Side-chain swaps in a minibinder for the ribonuclease P protein

The target is the ribonuclease P protein component from Alphaproteobacteria.

Target sequence: MHILKKRSDFLKAAKGLKYVSRGFVLQSIKHHENVEQNIRIGFTASKKVGNAVKRNRAKRRLRALARDVALKYASNGFDYVFVARKNILNMDYAALEQEVAKATKHLERARNKLK

Starting binder sequence: DEDLSDDEIDELLFQLVEAAYELGDPRDIRRFLRRNPRIRRALLRALGGDDDDDDEKLARLMRAAERQGVNAFASVYAAFQIGDEEYLAALLAQ

Folding the sequences together gives this model.
């Protein structure tokens, strides 16, 4: 799993396809600079999540979910960005796993429909 | 009730996005907004630009929805979560 770090990469993904869940927003875009056909994943948090400690906790939960679930469904050559919502701090992990799978599959279906 | 908190706006916008995923067609979503004035108010508040005409703001969003489908509504929600007005403006300028 390759981690996105540059603000420019986050801004590009923000213009892509999105899925909104109770715990997060998932964004995805095909990135022409992703020539290695990797899966790249970024993590950020809504300002509504709270202070830096809470935002870092939210991002850590999303990193675990990306590793455990999102990579199973994600497509090579695409960038993905998770935006944590406040609710993620209190959601059951099994429920979050289901939502991440649903979100990632949704983006695959939506991408194919545009073709 | 005109006085929507940020938490209420968040929940109402989430309901809009859920409805948009289910309805699919921007014309059906326009009808949904007409029938749900609290959700419509939350959307207009999230679109920002206190100086802008509400009808013009909605028309720009609906034009974006014609190009992007339901993704336009998810984008408004994402912009609300991030608090990035430049991002929202770029969406609506398309």
């Amino acid at each position: 799993m390759h981690i996105l770090k540059k603000r420019s990469d986050f801004l590009k993904a923000a213009k892509g396809l999105k899925y909104v869940s109770r715990g997060f927003v998932l964004q995805s875009i095909k990135h022409h600079e992703n020539v290695e056909q990797n899966i790249r994943i970024g993590f950020t948090a809504s300002k509504k999540v709270g202070n830096a400690v809470k935002r870092n906790r939210a991002k850590r939960r999303l990193r675990a979910l990306a590793r455990d679930v999102a990579l199973k469904y994600a497509s090579n050559g695409f960038d993905y960005v998770f935006v944590a919502r406040k609710n993620i701090l209190n959601m059951d992990y099994a429920a979050l796993e289901q939502e991440v799978a649903k979100a990632t599959k949704h983006l695959e279906r939506a991408r194919n429909k545009l073709k | 009730d005109e006085d929507l908190s940020d938490d209420e706006i968040d929940e109402l916008l989430f309901q809009l996005v859920e409805a948009a995923y289910e309805l699919g067609d921007p014309r059906d979503i326009r009808r949904f907004l007409r029938r749900n004035p609290r959700i419509r108010r939350a959307l207009l508040r999230a679109l920002g630009g206190d100086d802008d005409d509400d009808d013009e703001k909605l028309a720009r969003l609906m034009r974006a929805a014609e190009r992007q489908g339901v993704n336009a509504f998810a984008s408004v929600y994402a912009a609300f979560q991030i608090g990035d007005e430049e991002y929202l403006a770029a969406l609506l300028a398309q």

Every structure and binding outcome here is a computational prediction, and none was measured in an assay.

1. What happens when the binder takes two tryptophans, Phe14Trp in helix 1 and Asn71Trp in helix 5? Prediction: a large loss against the starting design, which remains the incumbent. Binder Phe14 rests against target Val20, Ser21, Arg22 and Arg85, while binder Asn71 touches target Leu17 and hydrogen-bonds to the backbone of Gly16 and Lys18. The candidate has no reliable binding pose. Bulky rings may crowd either site, but the two effects cannot be separated.

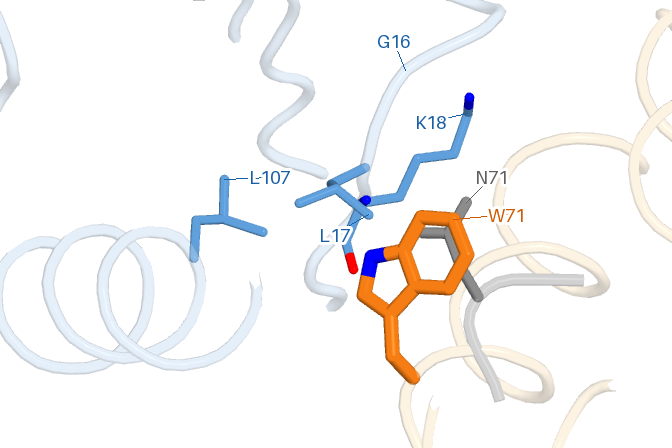
Asn71Trp, with the old side chain in gray, the new one in orange, and target Gly16, Leu17, Lys18 and Leu107 in blue. The close-ups each come from a single predicted structure, whose polar contacts are dashed; the text follows the consensus of the predictions, so the two can differ.

2. How do smaller hydrophobic residues fare in helix 1, with Phe14Leu and Val17Ala? Prediction: the candidate ranks lower. In the incumbent, both binder residues lean on target Val20, and after the swaps the binder cannot be placed with confidence. Trimming both probably leaves that nonpolar patch less well covered.

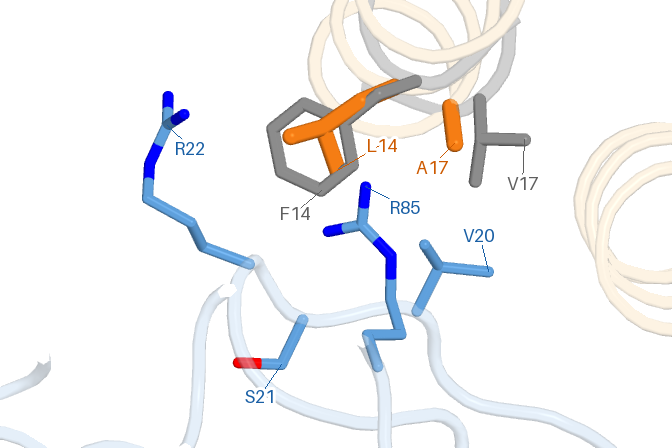
Phe14Leu and Val17Ala beside target Val20, Ser21, Arg22 and Arg85.

3. What if charges replace two binder rings, through Phe14Asp and, in helix 6, Tyr87Lys? Prediction: binding is expected to diminish sharply. Binder Tyr87 lies against target Ala14 and Lys15, hydrogen-bonding to that alanine's backbone and to target Lys18. No dependable complex emerges for the candidate. Aspartate probably cannot replace a ring's packing, even near arginines, and the target's lysines may repel the new lysine.

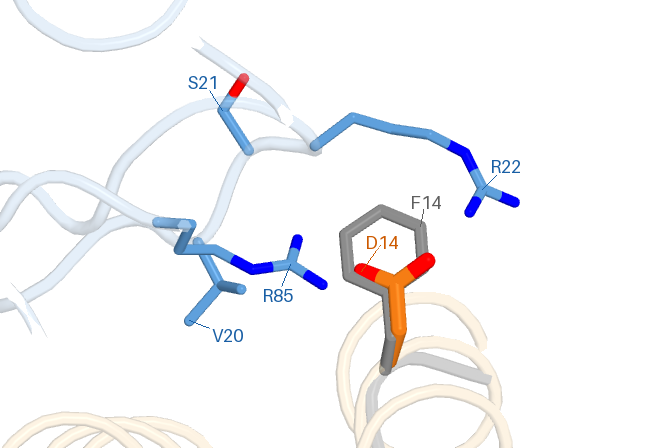
Phe14Asp, overlaid on the earlier pose, with target Val20, Ser21, Arg22 and Arg85.

4. What does Tyr77Arg do in the binder's helix 5? Prediction: a large loss. The tyrosine covers target Val20 and Val25, and both packs against and hydrogen-bonds to target Arg85. With arginine, the binder's placement is uncertain. A positive charge seems poorly suited to a site made of valines and another arginine.

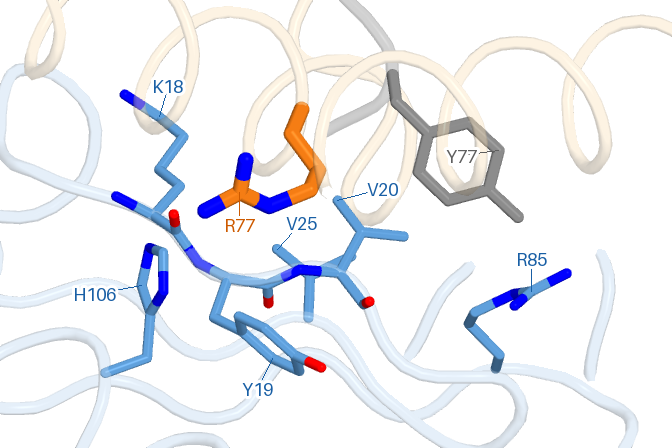
Tyr77Arg, overlaid on the earlier pose, with target residues including Val20, Val25 and Arg85.

5. Where does a candidate with Asn71Leu and Tyr87Phe rank? Prediction: far lower than the incumbent. These swaps roughly preserve size but remove the polar groups that bond to the target, mostly to its backbone. No convincing pose results, which suggests that shape alone is insufficient at one or both positions.

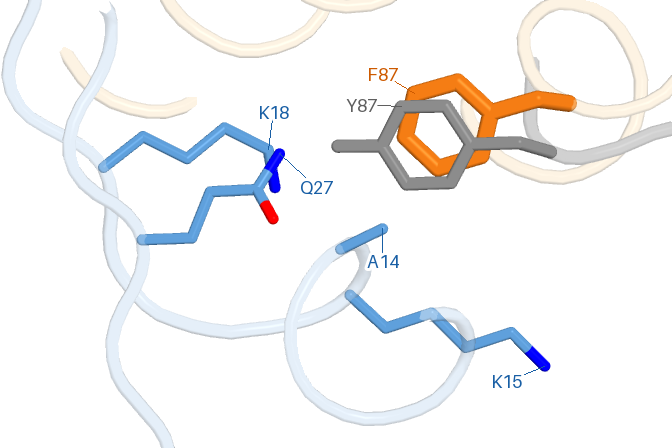
Tyr87Phe near target Ala14, Lys15, Lys18 and Gln27.

6. What comes of lengthening a helix 5 side chain with Ala78Met? Prediction: a gain, and this candidate becomes the incumbent. Alanine reaches only target Lys18, whereas methionine also reaches Val25 and Val83. Its flexible, nonpolar chain probably fills space that alanine leaves empty. Elsewhere, binder Leu91 picks up target Lys15. The gain comes despite the loss of some contacts, including binder Asp6's salt bridge to target Lys48 and binder Asn71's bond to target Gly16.

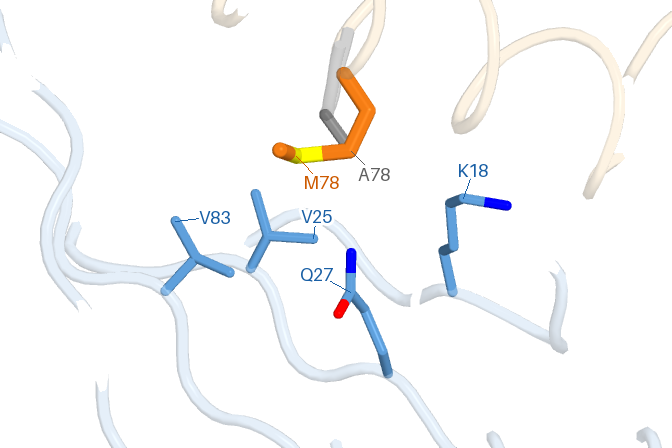
Ala78Met among target Lys18, Val25, Gln27 and Val83.

7. How does the new incumbent respond to Phe14Glu with Met78Val? Prediction: it suffers a large loss. The candidate has no trustworthy pose from which to read new contacts. Glutamate puts a charge where a ring covered target Val20, and valine is probably too short to span target Lys18, Val25 and Val83 as methionine does. Either swap could be responsible.

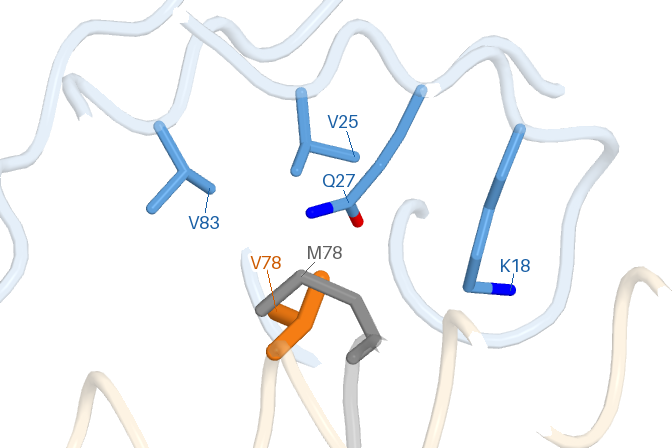
Met78Val with target Lys18, Val25, Gln27 and Val83.

8. What follows from reversing a charge in helix 1 with Asp10Arg? Prediction: the candidate ranks much lower. Binder Asp10 forms a salt bridge with target Arg85, and after the swap no bound arrangement is well supported. The likely reason is that an attraction becomes a repulsion between arginines.

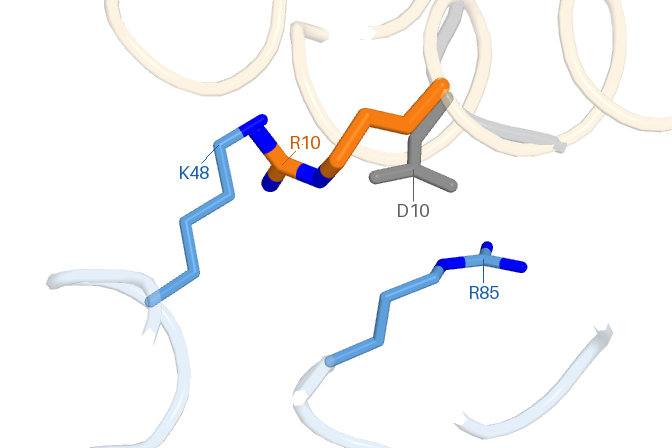
Asp10Arg, overlaid on the earlier pose, with target Lys48 and Arg85.

9. What is the effect of Gln81Tyr in helix 5? Prediction: the swap is expected to boost binding, and it joins Met78 in the incumbent. Glutamine offers just a hydrogen bond to target Ser46. Tyrosine keeps that bond, packs against target Ser46, Lys48 and Val83, and bonds to the backbone of target Ala84. The binder's own backbone at Phe80 and Tyr81 also bonds to target Lys48. A ring with a polar tip appears to suit this mix of nonpolar surface and hydrogen-bond partners.

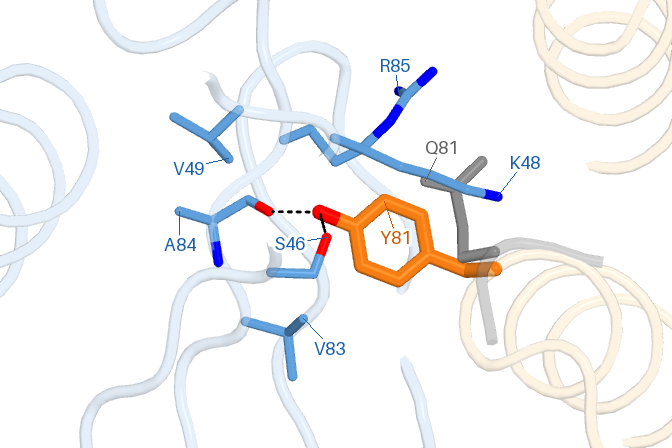
Gln81Tyr with target residues including Ser46, Lys48, Val83 and Ala84.

10. How does Asn71Pro play out in helix 5? Prediction: a large loss. Binder Asn71 touches target Leu17 and bonds to the backbone of target Lys18, but proline makes no lasting contact with the target. Its side chain cannot hydrogen-bond, and its rigidity may alter the helix. Other contacts shift too: target Lys18 loses its bond to binder Ser75 and gains one to binder Tyr87.

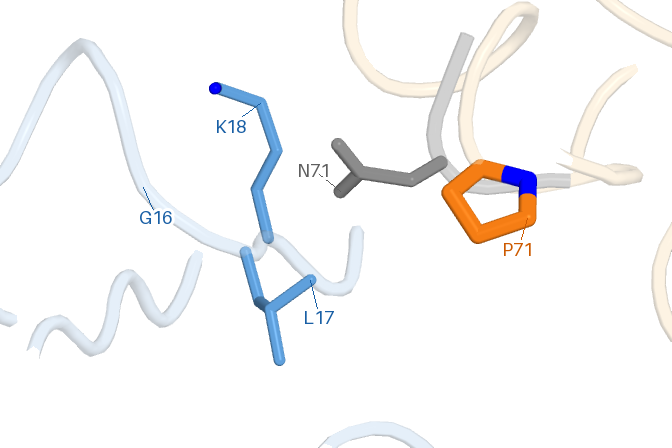
Asn71Pro alongside target Gly16, Leu17 and Lys18.

11. What about Tyr77Trp in helix 5 together with Leu91Ile in helix 6? Prediction: the pair ranks far lower. The candidate's position on the target is unresolved. Tryptophan may fit poorly between target Val20, Val25 and Arg85, and it lacks tyrosine's hydroxyl. Isoleucine branches closer to the backbone than leucine and could disturb the contact with target Lys15, so neither swap can be singled out.

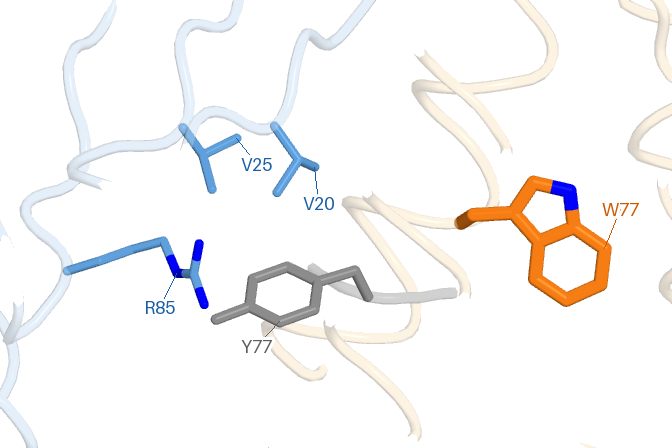
Tyr77Trp, overlaid on the earlier pose, with target Val20, Val25 and Arg85.

12. How do Tyr21Asp in helix 1 and Ala74Gly in helix 5 fare together? Prediction: a loss. Binder Tyr21 lies against target Tyr19 and His106 and bonds to the backbone of target Val20, while aspartate only grazes those rings. Glycine trades alanine's packing on target Lys18 for faint contact with Lys18 and Val20. Binder Tyr81 also loses its backbone bond to target Lys48. Thinner packing is a plausible cause.

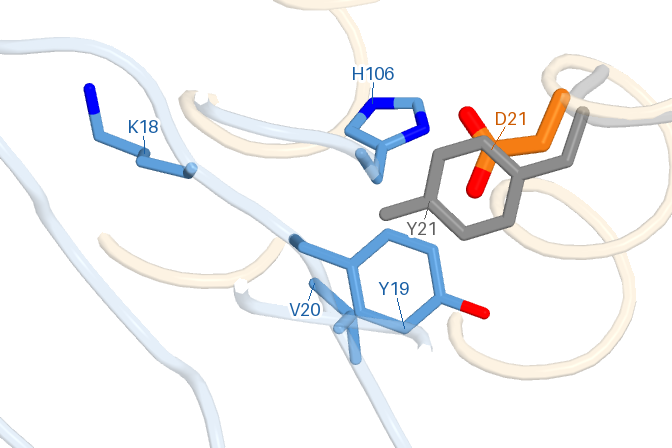
Tyr21Asp near target Lys18, Tyr19, Val20 and His106.

13. What changes when Tyr81Phe removes a hydroxyl from helix 5? Prediction: modelled binding diminishes greatly. Phenylalanine still sits against target Ser46, Lys48 and Val83, and adds Arg85, but this position's hydrogen bonds to Ser46, Lys48 and Ala84 disappear. Binder Leu91 also lets go of target Lys15. Since the ring's packing survives, the hydroxyl appears central to tyrosine's advantage.

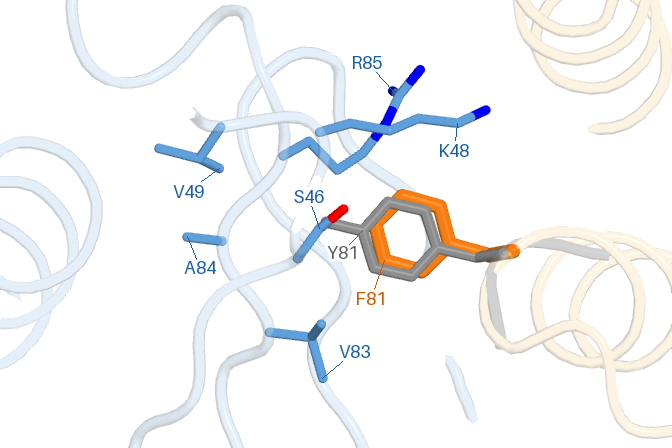
Tyr81Phe with target residues including Ser46, Lys48, Val83, Ala84 and Arg85.

14. Where does Ser75Asp, in helix 5, leave the binder? Prediction: it ranks lower than the incumbent. Serine's hydrogen bond to target Lys18 becomes a salt bridge, and binder Tyr87 also bonds to that lysine. However, binder Tyr87 and Leu91 lose their packing on target Ala14 and Lys15, respectively. The charge pair may not repay that lost packing and the cost of stripping water from aspartate.

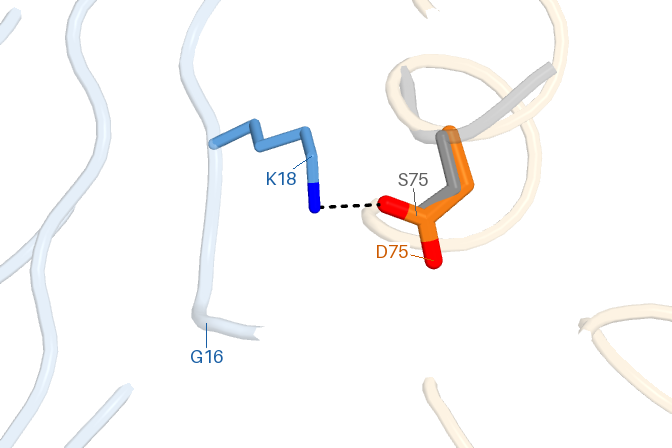
Ser75Asp beside target Gly16 and Lys18.

15. What does Phe14Leu do on its own? Prediction: a large loss. Phenylalanine spans target Val20, Ser21, Arg22 and Arg85, whereas leucine retains only Arg22. Binder Tyr87 gains a bond to target Lys18, but binder Phe80, Tyr81 and Leu91 all give up contacts. The broad, flat ring seems to help seat the whole binder in a way that hydrophobicity alone does not.

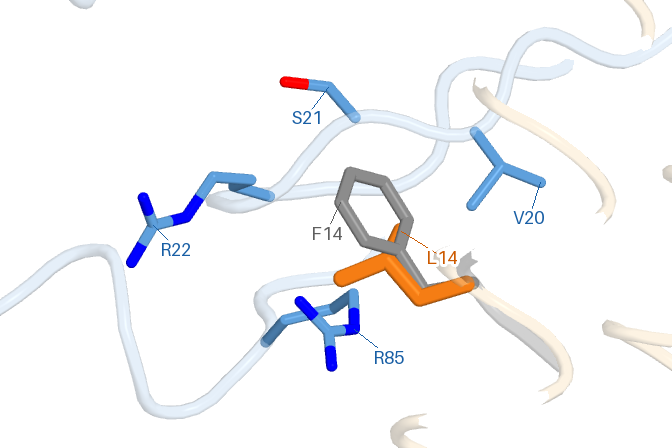
Phe14Leu with target Val20, Ser21, Arg22 and Arg85.

16. What happens with two glycines in helix 5, Ala74Gly and Ala79Gly? Prediction: a gain, and both swaps enter the incumbent. Binder position 74 goes from packing against target Lys18 to merely brushing Lys18 and Val20, and position 79 has no persistent target contact before or after. Binder Ser75 also loses its bond to target Lys18. The contacts do not explain this gain, and neither swap can be credited alone. Because Ala74Gly is tolerated here, Tyr21Asp looks the likelier cause of candidate 12's loss.

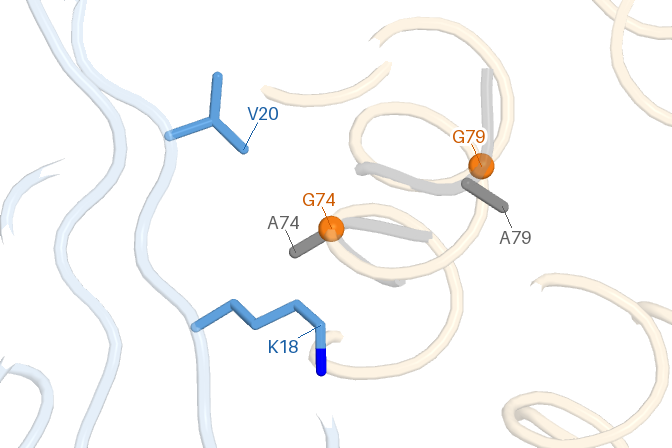
Ala74Gly and Ala79Gly, shown with target Lys18 and Val20.

The best design overall is candidate 16, which carries Ala74Gly, Ala78Met, Ala79Gly and Gln81Tyr. It ranks far higher than the starting binder, and its interface is predicted with confidence.

Final binder sequence: DEDLSDDEIDELLFQLVEAAYELGDPRDIRRFLRRNPRIRRALLRALGGDDDDDDEKLARLMRAAERQGVNAFGSVYMGFYIGDEEYLAALLAQ

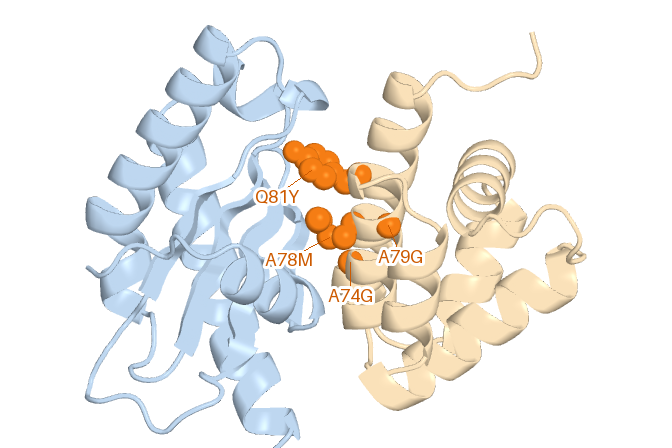
The final complex, with the target in pale blue, the binder in pale orange and the side chains that differ from the start as orange spheres.

What does this target want from a binder? The predictions favor aromatic and other nonpolar side chains over the valines of its strands, backed by hydrogen bonds to its backbone. In binder helix 1, that means Phe14 and Val17 over target Val20, and probably a tyrosine at binder position 21 against target Tyr19 and His106. Acidic residues complement the nearby positive charges: binder Asp7, Asp10 and Glu11 pair with target Lys86, Arg85 and Arg22, respectively, though only Asp10 is tested by a swap.

In binder helix 5, the predictions favor a long, flexible nonpolar residue at 78 and tyrosines at 77 and 81, with the clearest case for the hydroxyl at 81. They also favor keeping binder Asn71 and, in helix 6, Tyr87 as partners for the target backbone, although the evidence for Tyr87 comes only from paired swaps.

They disfavor arginine facing target Arg85, a smaller side chain at binder position 14, proline at 71 and phenylalanine at 81. Aspartate at binder position 75 is also disfavored, so even on this positively charged surface a new salt bridge has to be weighed against the packing it may disturb.